Swapping side chains on a nanobody against a bacterial target

The target is a bacterial pyridoxamine 5'-phosphate oxidase N-terminal domain-containing protein.

Target sequence: MKLSESILHVLLSAQAKALATTGPAGLNVVPVSTVRIIEDEVYLVDCFFNKTRQNLQAENEVALTFWSGLIGYQLKAETEYLSFGGAFEKISKWAQQHYPERKVHGVIKLKPVEIFDISVPRL

Starting nanobody, numbered sequentially along the chain: QVQLQESGGGLVQAGGSLRLSCKASGITVSRYTMTWYRQAPGKERELVALITIDGQTYTVDSVKGRFTISRDNVQNTVYLEMNNLKPEDTAVYYCNALDARTGQSYWGQGTQVTVSS

This is the structural model for those sequences.
Amino acid sequence: MKLSESILHVLLSAQAKALATTGPAGLNVVPVSTVRIIEDEVYLVDCFFNKTRQNLQAENEVALTFWSGLIGYQLKAETEYLSFGGAFEKISKWAQQHYPERKVHGVIKLKPVEIFDISVPRL
Amino acid sequence: QVQLQESGGGLVQAGGSLRLSCKASGITVSRYTMTWYRQAPGKERELVALITIDGQTYTVDSVKGRFTISRDNVQNTVYLEMNNLKPEDTAVYYCNALDARTGQSYWGQGTQVTVSS
């Protein structure tokens, strides 16, 4: 499925994001910060994952939540973990320029499956 | 007080170009997600392009390859370079600044872009 423009706006701009994974390391949830768009595909960047990396390399189902204030979404997605190829190289080059102290171990291509609006109404 | 002032709109023939500016005061544009929206008569306001705090840009499919968003931190200004304009690009264009931590946003007053055939 394709994410709407309003959902992409929150995804790209929100500071608060958390990624849930399952796999050999068990159920795991970590914060994520970086989202990149390459050729209309959404990628997460693995600089600091540990248990999450183990899970992502073994299982492809994830949930990502992201929010700004009271506006938020939960994205269910299938993933592909990539440590080579065009998207990996582009994101690694970008990361070297902006965060030269970080090492990119891989990038995670997200294929959206289902999206839920988890926003809280303003009073 | 936060203010966003759009400028650079006007009348242009199809195939032509315009550059919109959004000059900010009361905020620093590099600390916000800066977004251009547009609203044509009788239609809902729609996202056109955005630039994130870390400098990533995104443009919607209908203007990809024709419109480019950019940011000048010294002038505290965000630009929308519009090339190969089409009549369907006719709209009021609005600048928006979003504080990603709080969800607070600010809007400009808009600038009219009219593309004649």

Every structure and every effect on binding here is a computed prediction, and none has been measured.

1. The predicted affinity of the T35I+L50I+L98M variant comes out behind that of the starting design, our first baseline. The swaps fall in the binder's CDR1, CDR2 and CDR3, respectively. Neither design settles into a reliable position on the target, so there are no contacts to explain the difference, and the start remains the baseline.

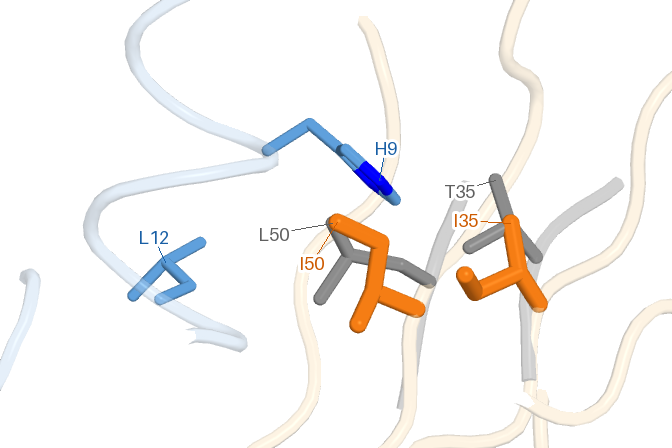
L50I and T35I near target H9 and L12, with old side chains in gray, new ones in orange and target residues in blue. Dashes in these pictures mark polar contacts in a single prediction; some don't hold up in repeat predictions, and the text doesn't count them.

2. G55D: predicted binding improves over the baseline. The binder now has a well-defined pose, in which the new CDR2 aspartate hydrogen bonds to H98 on a target helix. Glycine has no side chain to offer a histidine, so the carboxylate may supply an anchor that was missing. G55D is carried forward.

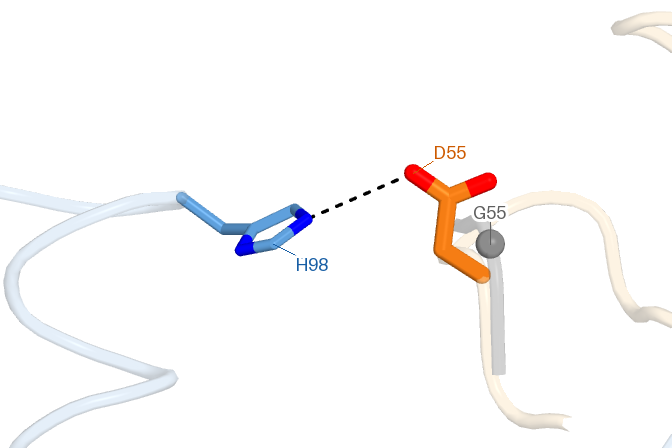
G55D with target H98.

3. In the modelled complex, the T35I variant binds far less favorably than the baseline. The binder's T35, in CDR1, both rests against target H9 and hydrogen bonds to it. Isoleucine is branched like threonine, but it is larger and has no hydroxyl. With it the pose becomes uncertain, which suggests that this spot needs the hydrogen bond, the smaller size or both.

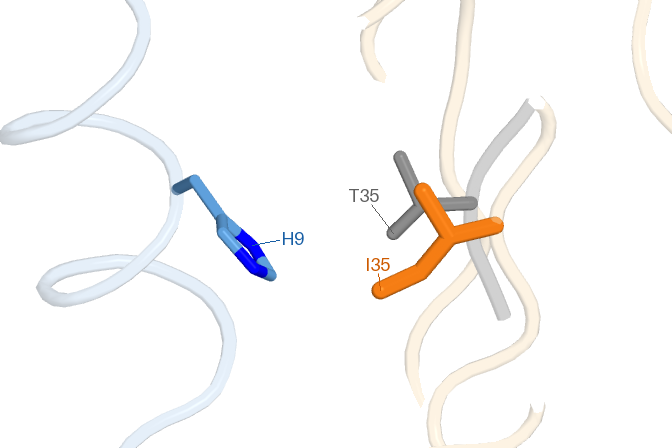
T35I with target H9.

4. Carrying Y58R, the predicted complex appears about as stable as the baseline. The CDR2 tyrosine lies against target L8 and L12, whereas arginine forms salt bridges with target E5 and D40 and leans on I37. The binder's Q56 gains a hydrogen bond to the backbone of target V35 but loses one to R36. Binder D55 also loses its bond to target H98, and binder T35 its packing against H9. The gains and losses seem to cancel, and Y58 stays.

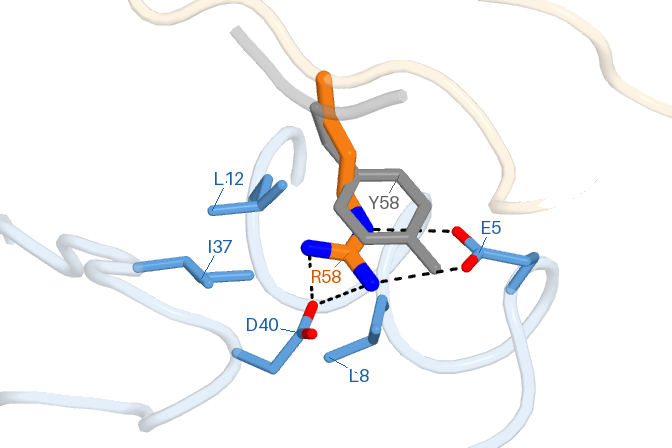
Y58R with target E5, L8, L12, I37 and D40.

5. The L98K variant comes out ahead of the baseline in predicted affinity. The CDR3 leucine sits against target H9, while lysine only grazes target H9, V10 and S68. Further along the loop, binder A100 and T102 gain backbone-to-backbone hydrogen bonds with target Q15 and G69, respectively. The benefit may come from how the loop settles around a more polar residue. L98K joins the baseline.

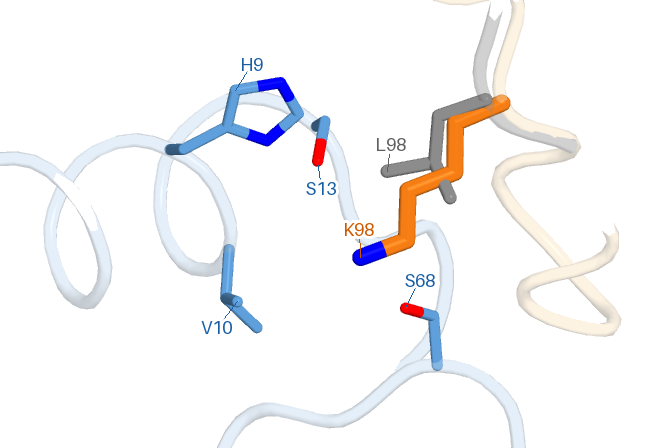
L98K with target H9, V10, S13 and S68.

6. T35I, now on the baseline containing K98: predicted binding deteriorates sharply. Once again the threonine's hydrogen bond and packing with target H9 give way to a binder with no dependable pose. The change in CDR3 apparently cannot make up for disturbing this contact, so T35 is kept.

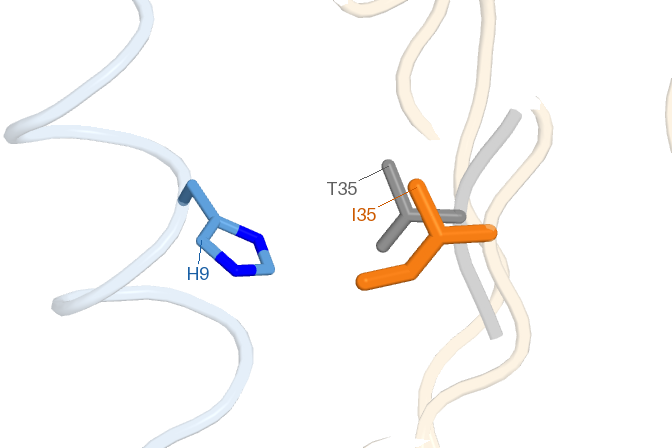
T35I beside target H9.

7. In the modelled complex, the R101D variant binds less favorably than the baseline. Both side chains at this CDR3 position lie against target Q15, despite their opposite charges. Nearby, binder A100 loses its packing against Q15 and T102 its backbone bond to target G69, while binder D54 gains hydrogen bonds to target R36, W94 and Y99. A looser CDR3 may outweigh those gains, though the contacts do not settle it. R101 stays.

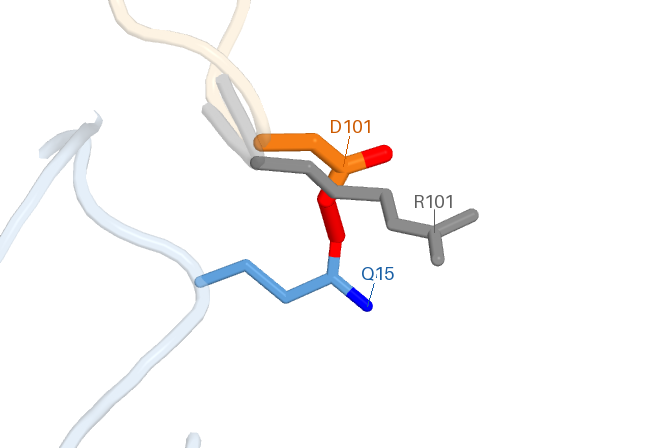
R101D with target Q15.

8. With Q56F, the predicted complex appears far less stable than the baseline. The CDR2 glutamine lies along a target strand, packing against R36 and I37 and hydrogen bonding to R36 and the backbone of I37. Phenylalanine can make neither bond and brings a bulky ring, which probably explains why no reliable pose remains. The swap is dropped.

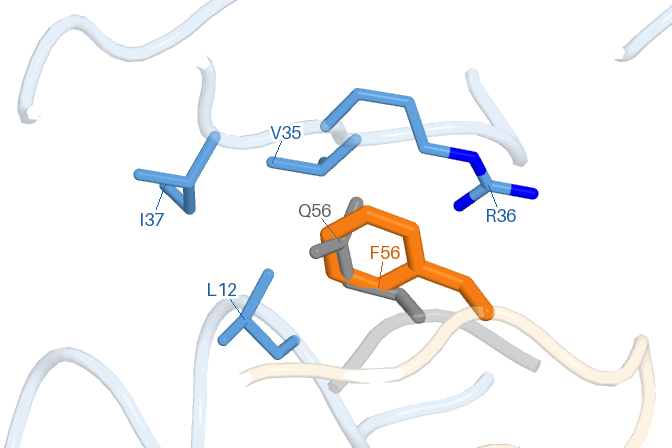
Q56F with target L12, V35, R36 and I37.

9. The predicted affinity of the Y58F variant falls behind the baseline's. This swap removes only a hydroxyl, and the binder's ring still lies against target E5, L8 and L12. With the same partners before and after, the contacts do not explain the drop. The baseline is unchanged.

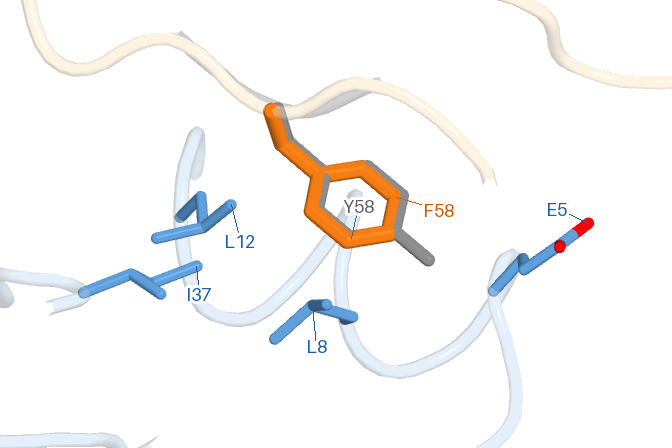
Y58F with target E5, L8, L12 and I37.

10. T33H+Y58L+S105Q: predicted binding improves greatly over the baseline. In CDR1, H33 rests on target S13 as the threonine did, and in CDR3, position 105 has no lasting contact either way. L58 keeps target L8 and L12 and exchanges E5 for H9, a plausible fit for leucine on a partly greasy helix face. Binder L47 picks up E5, and the backbone of binder D54 gains hydrogen bonds to target W94 and H98. Meanwhile, binder A100 and T102 lose their holds on target Q15 and G69. No single swap can take the credit, and all three are carried forward.

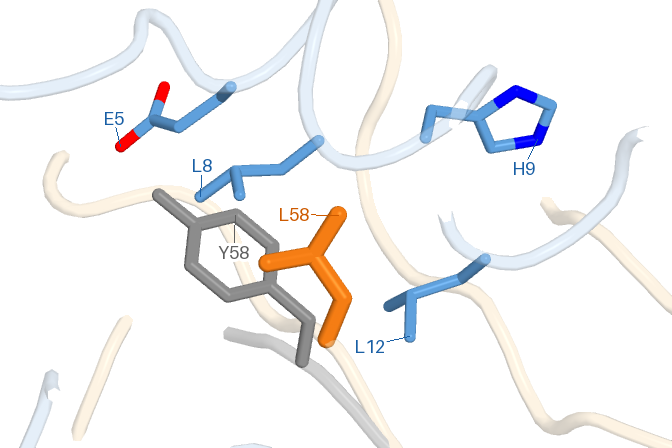
Y58L with target E5, L8, H9 and L12.

11. In the modelled complex, the L58T variant binds far less favorably than the baseline. Leucine spans target L8, H9 and L12, but the shorter, more polar threonine reaches only L12. Binder Q56 also loses L12, and binder D54 comes away from target H98, although its backbone gains a bond to R36. Covering less of the helix seems to unsettle the rest of CDR2. L58 stays.

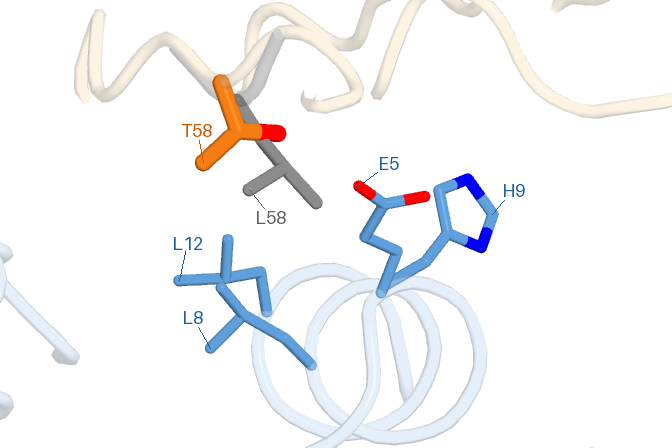
L58T with target E5, L8, H9 and L12.

12. Carrying K98L, which restores the original residue, the predicted complex appears less stable than the baseline. Here the binder's lysine rests on target S13 and hydrogen bonds to S68, and leucine keeps only the packing. Binder H33 gains a bond to the S13 backbone, while D54 loses its backbone bond to target H98. Together with round 5, this suggests that a polar tip suits this spot between two serines. K98 is kept.

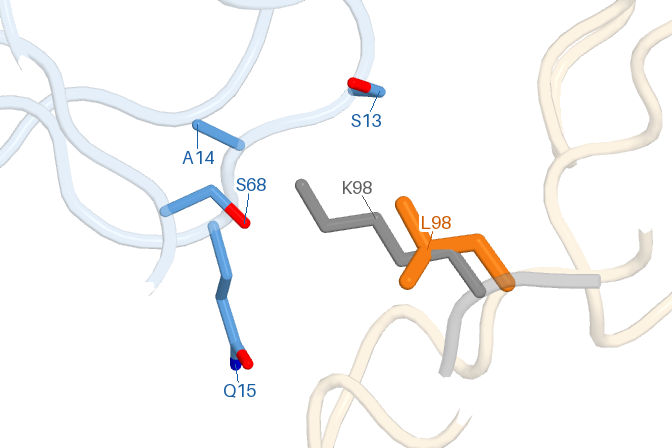
K98L with target S13, A14, Q15 and S68.

13. The L58R variant comes out behind the baseline in predicted affinity. As in round 4, arginine forms salt bridges with target E5 and D40 and touches I37, this time giving up L8, H9 and L12. Binder T52 and Q56 lose L12 too. Q56 trades its bond to target R36 for one to the V35 backbone, and binder K98 gains one to S13. Salt bridges on a surface compete with water, and these apparently cannot replace the packing around leucine. The swap is dropped.

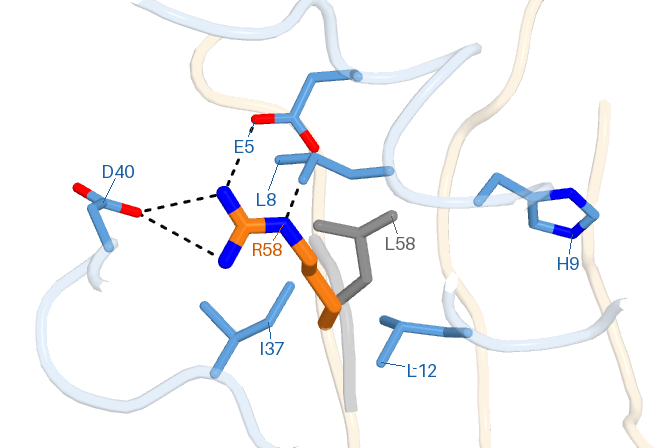
L58R with target E5, L8, H9, L12, I37 and D40.

14. T28L+V29I+K98Q: predicted binding holds roughly steady against the baseline. The two CDR1 positions make no lasting contact with the target, before or after. The binder's Q98 preserves the hydrogen bond to target S68 and bonds to the backbone of S13, where lysine simply packed. This hints that hydrogen bonding matters more than positive charge here, although the accompanying swaps blur the comparison. The baseline stays as it is.

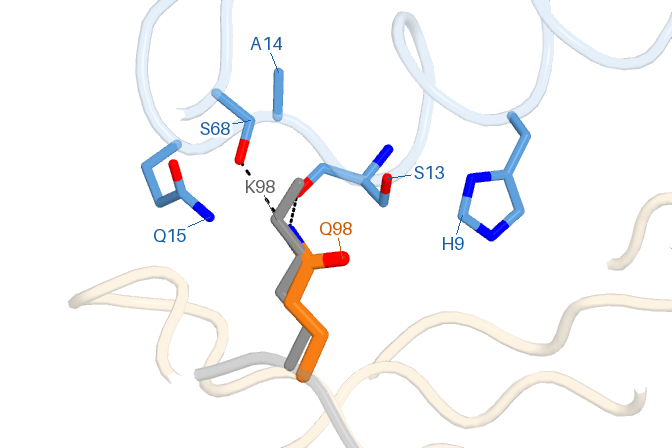
K98Q with target H9, S13, A14, Q15 and S68.

15. In the modelled complex, the Q56Y variant binds far less favorably than the baseline. The binder's glutamine nestles among target L12, R36 and I37, with hydrogen bonds to R36 and the I37 backbone. Tyrosine, like phenylalanine before it, leaves the pose uncertain. Its hydroxyl sits at the far end of a rigid ring and probably cannot stand in for the amide. Q56 is kept.

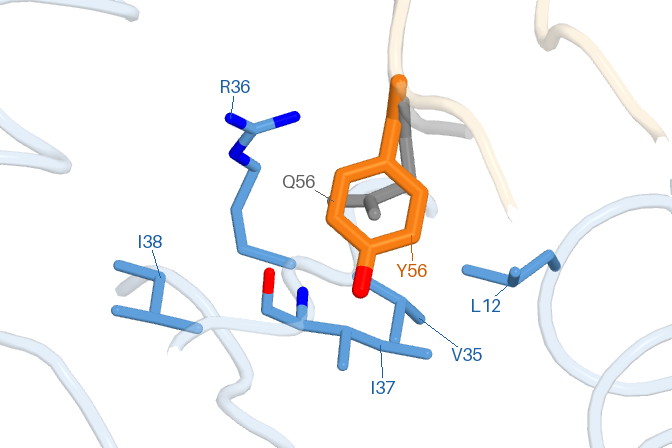
Q56Y, laid onto the baseline's pose, with target L12, V35, R36, I37 and I38.

16. With A100K, the predicted complex appears less stable than the baseline. Alanine and lysine alike only brush target Q15 from this CDR3 position. Over in CDR2, binder D54 loses its backbone bond to target H98, but the local contacts give no clear reason for the decline. A100 stays.

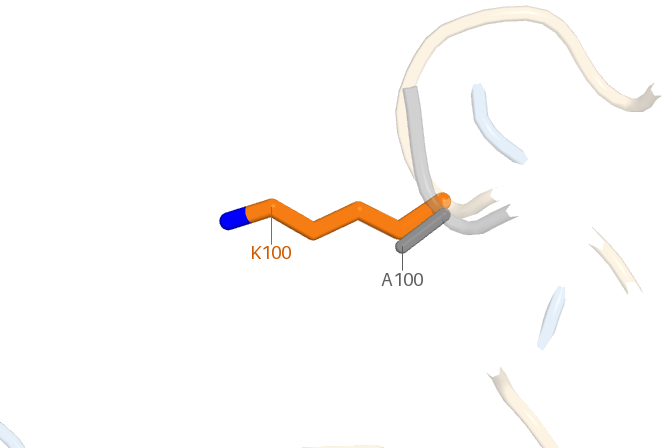
A100K, with no target residue close enough to be drawn.

17. The predicted affinity of the L50I+D54N+L58V variant lands far behind the baseline's. All three swaps are in CDR2. In the baseline, L50 covers target H9 and L12, and L58 covers those two plus L8. D54 lies against target W94, H98 and Y99, bonding to the first two through its backbone and also to Y99. The variant has no reliable pose. Reshaping both leucines could spoil the fit to the helix, and losing the charge could matter too, but the effects cannot be separated. None is kept.

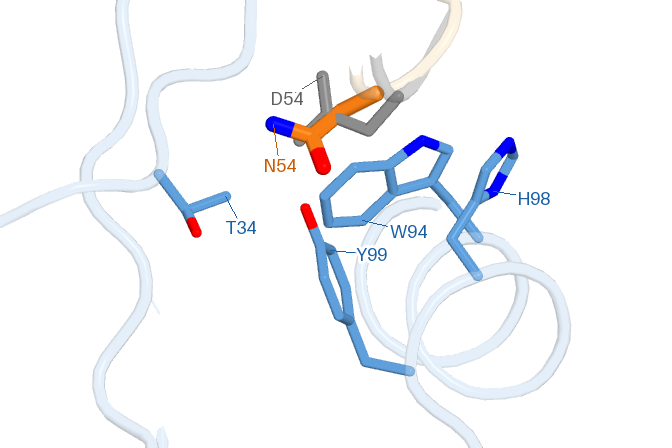
D54N, laid onto the baseline's pose, with target T34, W94, H98 and Y99.

18. D54R+D55Y+R101P: predicted binding deteriorates sharply versus the baseline. The binder's R54 keeps a hydrogen bond to target Y99 and touches S33, but it leaves W94 and H98 and brings a positive charge close to target R102. Binder Y55 rests on H98 without the aspartate's hydrogen bond, and P101, like the arginine, only skims target Q15. Binder H33 gains a bond to the S13 backbone, while T35 loses its bond to H9 and L47 its contact with E5. Repulsion and lost hydrogen bonds are plausible causes, though no swap is tested alone. All three are dropped.

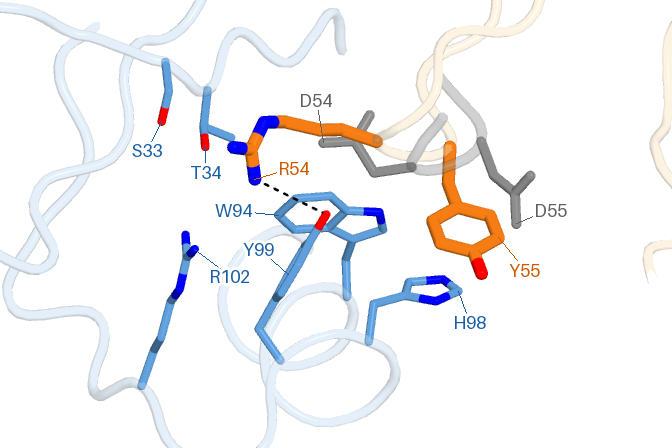
D54R and D55Y with target S33, T34, W94, H98, Y99 and R102.

The best design overall is the one from round 10, carrying T33H+G55D+Y58L+L98K+S105Q. It has a confidently modelled interface and is predicted to bind far better than the start.

Final sequence: QVQLQESGGGLVQAGGSLRLSCKASGITVSRYHMTWYRQAPGKERELVALITIDDQTLTVDSVKGRFTISRDNVQNTVYLEMNNLKPEDTAVYYCNAKDARTGQQYWGQGTQVTVSS

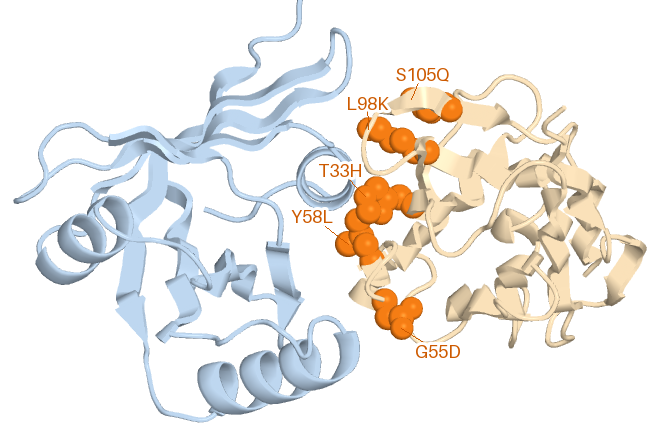
The whole final complex, with the target in pale blue, the binder in pale orange and the side chains that differ from the start as orange spheres.

So what does this target want? The predictions favor a binder that covers the helix bearing target L8, H9 and L12 with nonpolar side chains, here L50 and L58, helped by T52. Leucine is preferred at binder position 58 over threonine or arginine. Framework residues extend the interface: L47, V60 and D61 lie against target E5, and D61 and K64 form salt bridges with target K2 and D40, respectively, though none of these was varied.

Around that patch, the predictions favor well-placed polar groups on the binder: a small hydroxyl at 35 for target H9, glutamine at 56 for target R36 and I37, and lysine, or perhaps glutamine, at 98 for target S68. They also favor keeping the aspartates at 54 and 55 against target W94, H98 and Y99, with the clearer evidence for D55. They argue against isoleucine at 35, aromatic rings at 56, leucine at 98, aspartate at 101 and lysine at 100, and more tentatively against a positive charge at 54, close to target R102.